# Substitutions in an antibody Fv directed at a fungal TUDOR domain protein

The target is a hypervirulence associated TUDOR domain-containing protein from leotiomyceta, possibly a single domain of it. Its site consists mainly of strands and loops and mixes charged side chains with small hydrophobic patches.

Target sequence: MPLVVPGLQSNDGGKTSEWMNKLVGKKIGNTSDETTFAKTDLPEQHRVVKPGDMTTMDHNPNRLNVHTSEDGTVEKVTHG

Starting Fv: VH: QVQLVQSGAEVKKPGASVKVSCKASGYSVTDYAMHWVRQAPGQGLEYMGWINPEDGKPNYAQKFQGRVTMTRDTSISTVYMEVRRLRSDDTAVYYCATQAALFDVWGQGTLVTVSS VL: DIVMTQSPSSLSASVGDRVTITCRASQNIDFYLHWYQHEPGKAPKLLIYAADNLAGGVTSRFSGSGSGTDFTLTISTLQPEDFATYYCLQRFRSPQTFGGGTKVDIK

Folding the sequences together gives this model.
């Protein structure tokens, strides 16, 4: 059930947009449902980033960065 | 369809306590954090705190630490926010909200009036 | 606490005008900035999440931009139903904090 989020921008052929549609508003957990997305269904190259987390300075265009709020809700995704 | 329905307006005297309920339907209160926000007359929005959906532990903004208690009853999908030792400047409309991009849903607001 | 400073605190504009509201954070908040519309007697309504993403069901007349400390909400063509107070909210660090609000009066 893809949702098109107005104003979403991506330079990666739509890959970020596809993941944004799947993840925004959900939590990362053990199973997938209307409110949770299973961690095992994320790409092999990913990281879950909370506000203020230190991240590496390397750029990895295949790595999905899953940015969450303090309560764990996915706010935005990026690649890098 | 997600809805948050709050308890009705309250009139209280200084020193009393008030407990506002927020009943969720269309999802479980164990799925998303519930946040509380208030607005005093003529003032802006003021964040109060949230209750963690996983363990039910509250997190309070420092201004409210010690006077506010946030709890939940998962069996009836309801969260509660209690303010003790009420003062006249606690007069406000109190809102519960989910604050998720797909589920940014707010209750209708509960007016609490504190007057002598 | 992170202080969110909104400008202006109020403005008057005509239907059809382009309106710009700014919000400055006292420290870096990355993109954890959200914009709300609040009409008297109603609950606040999310307009923009994570700096520049339009919330579901929100007209594309609204847009957001910025990152770090400086953020902007733009209403491209002001309509009569846009009469409201607008708030920014940071969700970067606990406790969340709102800006002081910008009241938009339509004249």
């Amino acid at each position: 059930m893809p949702l098109v989020v107005p104003g979403l921008q991506s330079n990666d052929g739509g890959k970020t947009s596809e993941w944004m549609n799947k993840l925004v508003g959900k939590k990362i957990g053990n199973t997938s449902d209307e409110t949770t997305f299973a961690k095992t269904d994320l790409p092999e190259q990913h990281r879950v980033v909370k506000p203020g987390d230190m991240t590496t300075m390397d750029h990895n265009p295949n790595r999905l960065n899953v940015h969450t709020s303090e309560d764990g809700t996915v706010e935005k995704v990026t690649h890098g | 369809q997600v809805q948050l329905v709050q308890s009705g307006a309250e009139v209280k005297k200084p020193g009393a306590s008030v407990k506002v309920s927020c009943k969720a339907s269309g999802y479980s209160v164990t799925d998303y954090a519930m946040h509380w926000v208030r607005q005093a007359p003529g003032q802006g929005l003021e964040y109060m705190g949230w209750i963690n959906p996983e363990d039910g532990k509250p997190n309070y903004a420092q201004k409210f630490q010690g006077r506010v208690t946030m709890t939940r009853d998962t069996s009836i999908s309801t969260v509660y926010m209690e303010v003790r030792r009420l003062r006249s400047d606690d007069t406000a409309v109190y809102y519960c909200a989910t604050q998720a991009a797909l589920f940014d849903v707010w209750g209708q607001g509960t007016l609490v009036t504190v007057s002598s | 606490d992170i202080v969110m400073t909104q400008s202006p605190s109020s403005l008057s504009a005509s239907v059809g005008d382009r309106v710009t509201i700014t919000c400055r954070a006292s420290q870096n908040i990355d993109f954890y900035l959200h914009w709300y519309q609040h009409e008297p007697g109603k609950a606040p309504k999310l307009l923009i999440y994570a700096a520049d993403n339009l919330a579901g069901g929100v007209t594309s007349r609204f847009s957001g931009s910025g990152s770090g400390t400086d953020f902007t909400l733009t209403i491209s063509t002001l309509q009569p139903e846009d009469f409201a107070t607008y708030y920014c909210l940071q969700r970067f660090r606990s406790p969340q904090t709102f800006g002081g609000g910008t009241k938009v009066d339509i004249k």

Residues are numbered sequentially along each chain, not by an antibody scheme. All structures and binding outcomes here come from computational prediction, not measurement.

In the starting model, light-chain Y32, H34 and R91 converge on target E75. Heavy-chain A33 and W50 lie against target D71, while heavy-chain L102 and light-chain Y49 cover target V24. Each mutant is built from and compared with the current lead, initially this Fv.

## Light-chain Y32A and R91V

Changing light-chain Y to A at position 32 and R to V at position 91 is predicted to weaken binding. In CDR-L1, Y32 rests against target P51, T68 and E75, while R91 in CDR-L3 forms a salt bridge with E75. The mutant cannot be placed confidently, and either loss could be responsible.

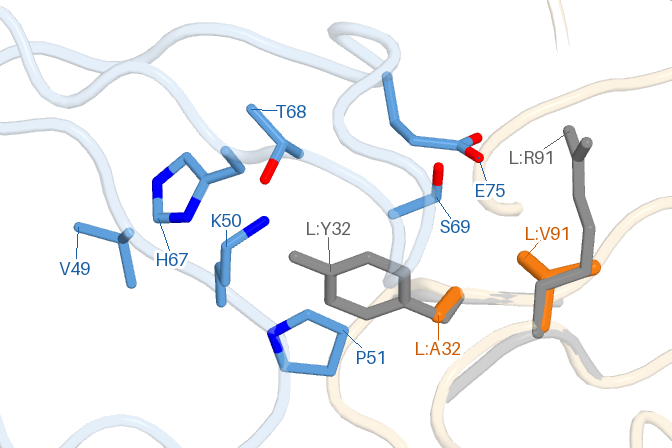
Light-chain Y32A and R91V are overlaid on the lead's pose near target P51, T68 and E75, with old side chains gray, new ones orange and target residues blue. Here and below, any dashes link polar atoms that lie close in one sampled model; the text counts only contacts that most of the models share.

## Light-chain F31V and L54H

A mutant with light-chain F to V at position 31 and L to H at position 54 comes out behind in the prediction. F31 lies against target H67 and K76, and L54 against target P6. Reduced nonpolar packing is a plausible cause, though no reliable pose confirms it.

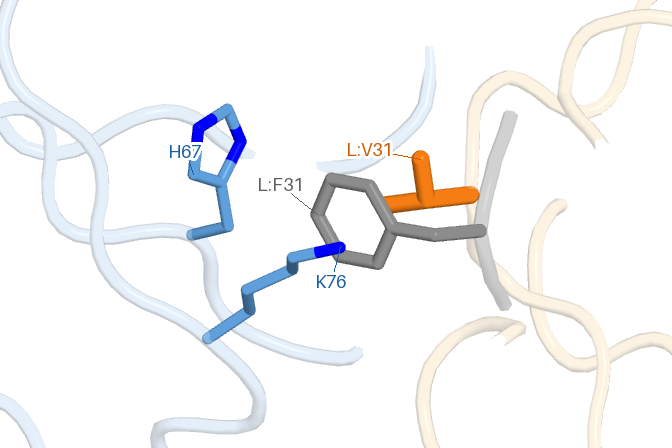
Light-chain F31V is shown beside target H67 and K76.

## Heavy-chain H35V

With heavy-chain H to V at position 35, the Fv is expected to be a weaker binder. This CDR-H1 histidine only grazes target D71 and the mutant's placement is uncertain, so contacts explain little.

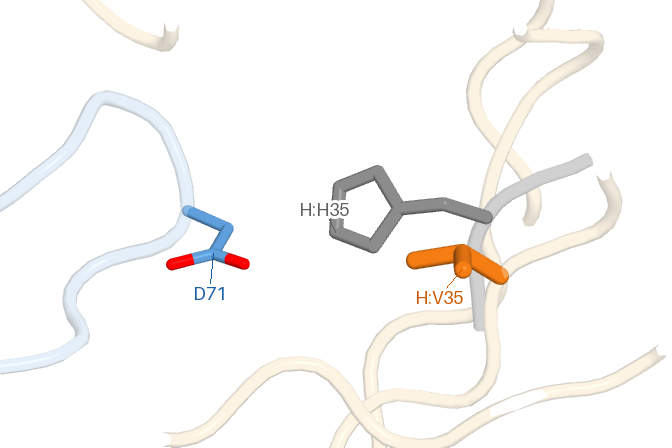
Heavy-chain H35V is shown near target D71.

## Heavy-chain A101P and light-chain F92Y

Together, heavy-chain A to P at position 101 and light-chain F to Y at position 92 are predicted to strengthen binding. In CDR-H3, alanine merely brushes target V24 and G25, whereas proline packs against V24 and E75 and may stiffen the loop. Tyrosine retains phenylalanine's contacts with target P51 and G52. Target D71 also gains a hydrogen bond from heavy-chain H35 and a salt bridge from light-chain R91. Both substitutions are carried forward, their separate contributions unresolved here.

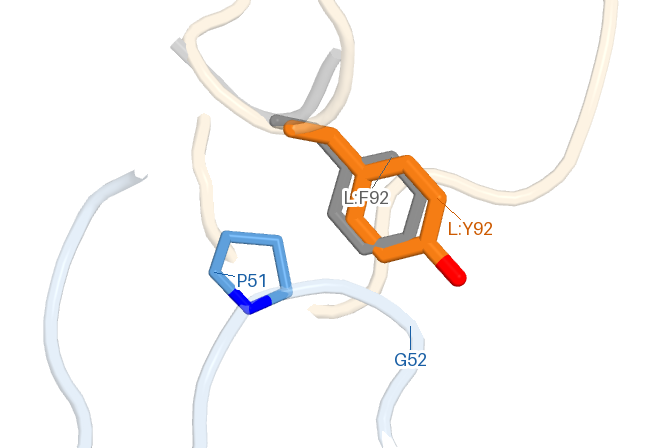
Light-chain F92Y is shown with target P51 and G52.

## Light-chain Y49R and Y92N

Substituting light-chain Y to R at position 49 and Y to N at position 92 is predicted to weaken binding greatly. In the current lead, framework Y49 covers target M20 and V24, and Y92 covers target P51 and G52. No dependable pose emerges, but charged or small polar replacements probably suit these nonpolar surfaces poorly.

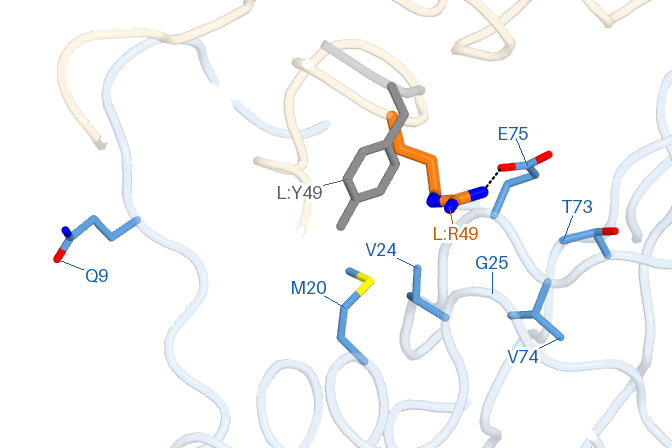
Light-chain Y49R is shown among target residues including M20 and V24.

## Light-chain Y32E

Light-chain Y to E at position 32 comes out far behind in the prediction. Besides packing, the tyrosine hydrogen bonds to the backbone of target T68. Glutamate lacks the ring and would bring negative charge near target E75, which may explain why the model finds no convincing pose.

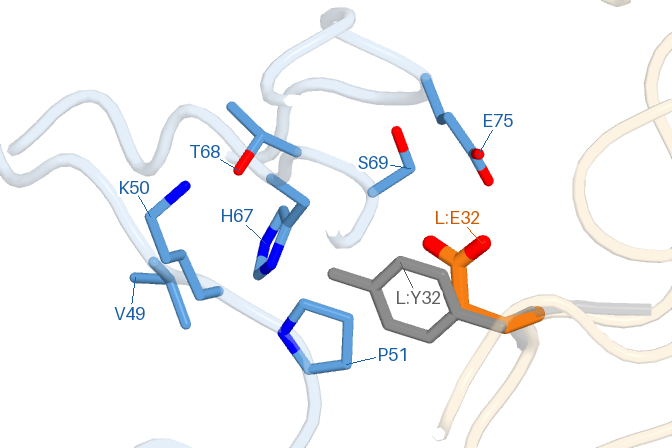
Light-chain Y32E is overlaid on the lead's pose near target P51, T68 and E75.

## Light-chain R93N and S94R

The mutant carrying light-chain R to N at position 93 and S to R at position 94 is predicted to bind more weakly. Position 93 loses a marginal contact with target E70, while position 94 trades a backbone hydrogen bond to E70 for packing and a salt bridge. The contacts do not explain the decline, which shows that a new ion pair need not bring a net gain.

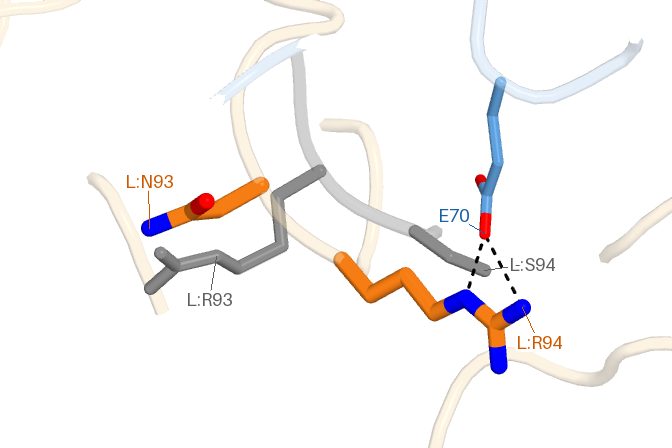
Light-chain R93N and S94R are shown with target E70.

## Light-chain A50R and R91S

With light-chain A to R at position 50 and R to S at position 91, the Fv is expected to be a much weaker binder. Serine cannot reproduce R91's salt bridges to target D71 and E75. A50 lightly touches target E75 and K76, so arginine there might crowd the surface or repel the lysine. Without a trustworthy pose, both explanations remain tentative.

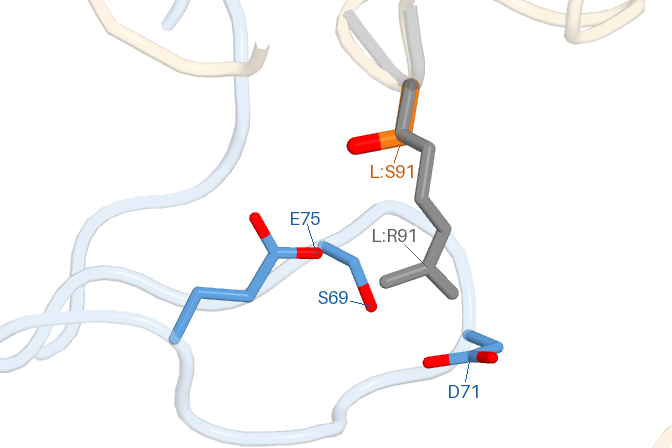
Light-chain R91S is overlaid on the lead's pose near target S69, D71 and E75.

## Light-chain H34R

Light-chain H to R at position 34 is predicted to strengthen binding greatly. This CDR-L1 residue's hydrogen bond to target E75 becomes a salt bridge. Arginine is longer than histidine and reliably charged, so it probably complements the carboxylate better. Heavy-chain P101 also gains packing against target T73, and light-chain S94 a hydrogen bond to target E70. This mutant becomes the current lead.

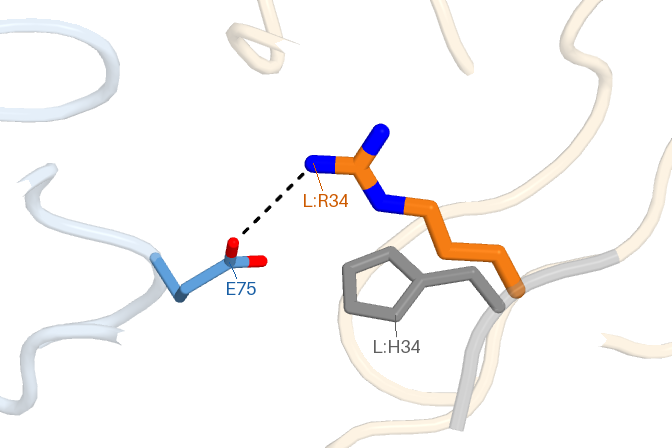
Light-chain H34R is shown with target E75.

## Light-chain Y32Q

The mutant with light-chain Y to Q at position 32 is predicted to bind far more weakly. Glutamine keeps the hydrogen bond to the target T68 backbone but loses the packing against target P51, T68 and E75. Since a neutral replacement also fares badly, the missing ring is the likeliest common factor at this position.

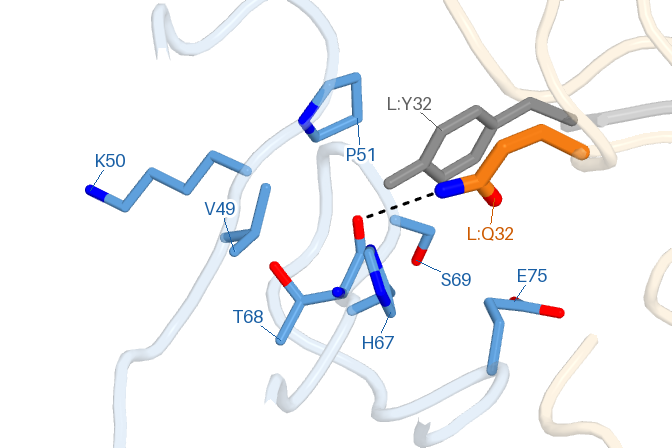
Light-chain Y32Q is shown near target P51, T68 and E75.

## Heavy-chain H35R

Heavy-chain H to R at position 35 comes out behind in the prediction. Histidine's faint contact with target D71 disappears, and arginine finds no stable target partner. Elsewhere in the heavy chain, Q99 gains a hydrogen bond to target D71, Y32 loses one to target G25, and P101 exchanges target T73 for E75. Arginine may be displacing its neighbours.

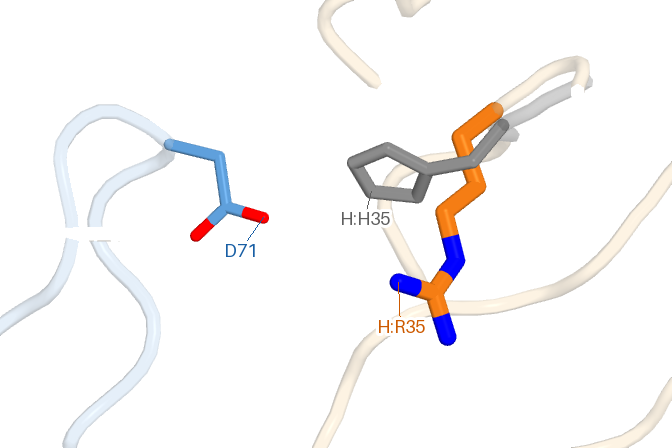
Heavy-chain H35R is shown near target D71.

## Heavy-chain D31V and light-chain R91P

Combining heavy-chain D to V at position 31 with light-chain R to P at position 91 is predicted to weaken binding. Position 31 exchanges packing against target T35 for a backbone hydrogen bond to target K27. Proline only skims target E70, forfeiting the salt bridges to D71 and E75, and heavy-chain P101 leaves target T73. The lost bridges are a plausible cause, though not isolated.

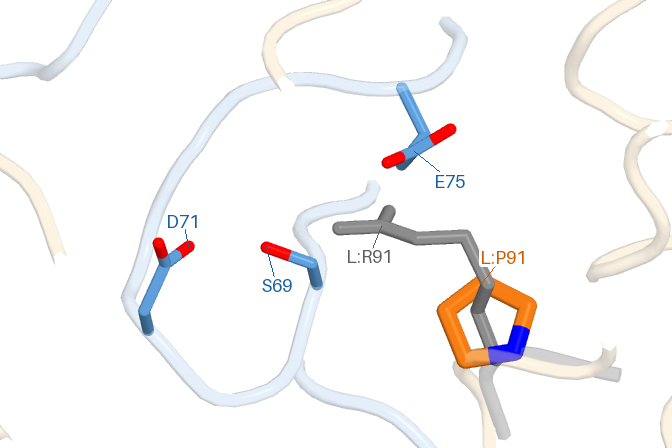
Light-chain R91P is shown with target S69, D71 and E75.

## Light-chain D52K

Light-chain D to K at position 52 yields what is expected to be a weaker binder. Neither side chain at this CDR-L2 position contacts the target consistently, so the cause is unclear, although longer-range repulsion from target K76 is possible.

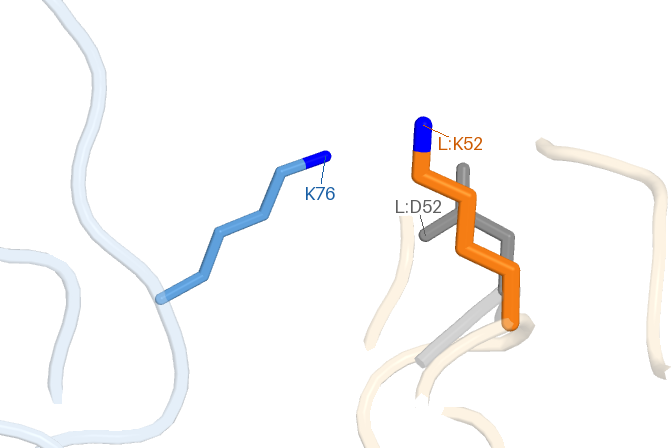
Light-chain D52K is shown near target K76.

## Light-chain Y92F

Reverting light-chain Y to F at position 92 leaves predicted binding essentially unchanged. Both rings cover target P51 and G52, and tyrosine's hydrogen bond to the G52 backbone appears dispensable. This suggests that heavy-chain P101 supplies the earlier paired gain, although the background now differs. The current lead keeps tyrosine.

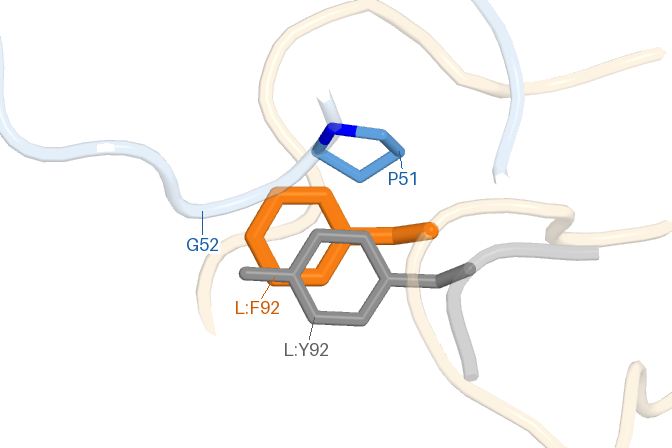
Light-chain Y92F is shown with target P51 and G52.

## Heavy-chain P101W and light-chain R93K

With heavy-chain P to W at position 101 and light-chain R to K at position 93, the Fv is predicted to bind more weakly. Tryptophan keeps contact with target V24 and G25 but loses T73, while lysine, like arginine, scarcely reaches target E70. Compact proline may fit better, though the two effects are not separated.

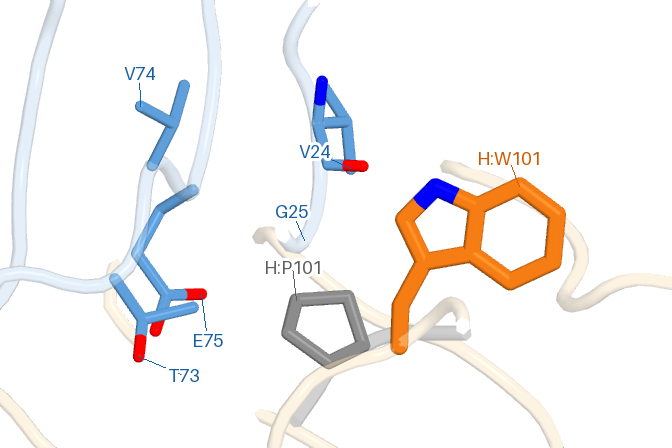
Heavy-chain P101W is shown near target V24, G25 and T73.

## Heavy-chain P53D and light-chain N53Y

The mutant pairing heavy-chain P to D at position 53 with light-chain N to Y at position 53 comes out ahead in the prediction. In CDR-H2, aspartate turns a glancing contact with target K27 into a salt bridge. In CDR-L2, tyrosine lies against target M20 and K76, where asparagine only brushes M20. Heavy-chain P101 exchanges target T73 for E75. The gains apparently outweigh two lost backbone hydrogen bonds, from heavy-chain Y32 to target G25 and from light-chain S94 to target E70. Both substitutions are kept.

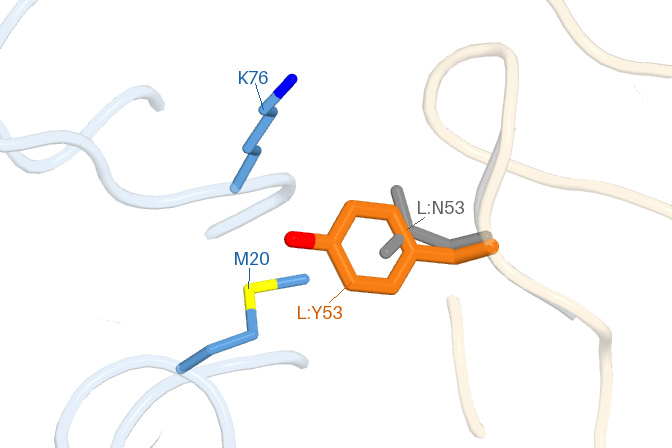
Light-chain N53Y is shown with target M20 and K76.

## The final design and what the predictions favor

This last mutant is the best overall and is predicted to bind far more tightly than the starting Fv, with a confidently modelled interface. It carries heavy-chain D53 and P101 and light-chain R34, Y53 and Y92.

Final Fv: VH: QVQLVQSGAEVKKPGASVKVSCKASGYSVTDYAMHWVRQAPGQGLEYMGWINDEDGKPNYAQKFQGRVTMTRDTSISTVYMEVRRLRSDDTAVYYCATQAPLFDVWGQGTLVTVSS VL: DIVMTQSPSSLSASVGDRVTITCRASQNIDFYLRWYQHEPGKAPKLLIYAADYLAGGVTSRFSGSGSGTDFTLTISTLQPEDFATYYCLQRYRSPQTFGGGTKVDIK

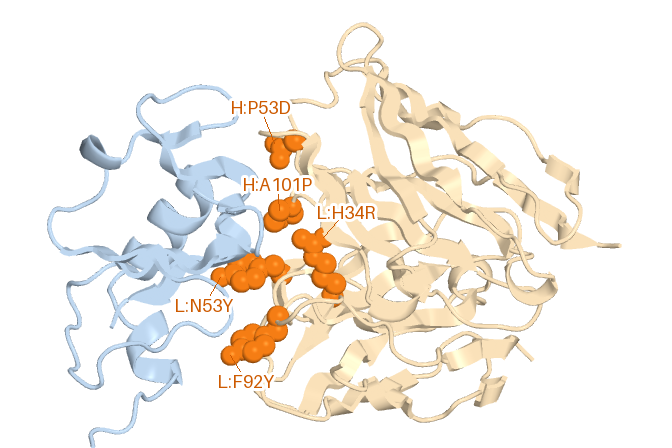
The final complex shows the target in pale blue and the Fv in pale orange, with substituted side chains as orange spheres.

The predictions favor positive charge directed at target E75, most clearly from light-chain R34 and probably also from light-chain R91. Around it they favor light-chain aromatic rings: Y32 above all, either F or Y at position 92 over target P51 and G52, and, on evidence from paired substitutions, F31, Y49 and Y53. Paired substitutions likewise support a compact heavy-chain P101 beside target V24 and an acidic heavy-chain D53, which joins its neighbour E54 in engaging target K27. Heavy-chain A33, W50 and L102 add packing but remain untested.

The predictions disfavor replacing the interface rings with small or polar side chains, exchanging heavy-chain H35 for valine or arginine, and adding positive charge that finds no partner, as at light-chain position 52.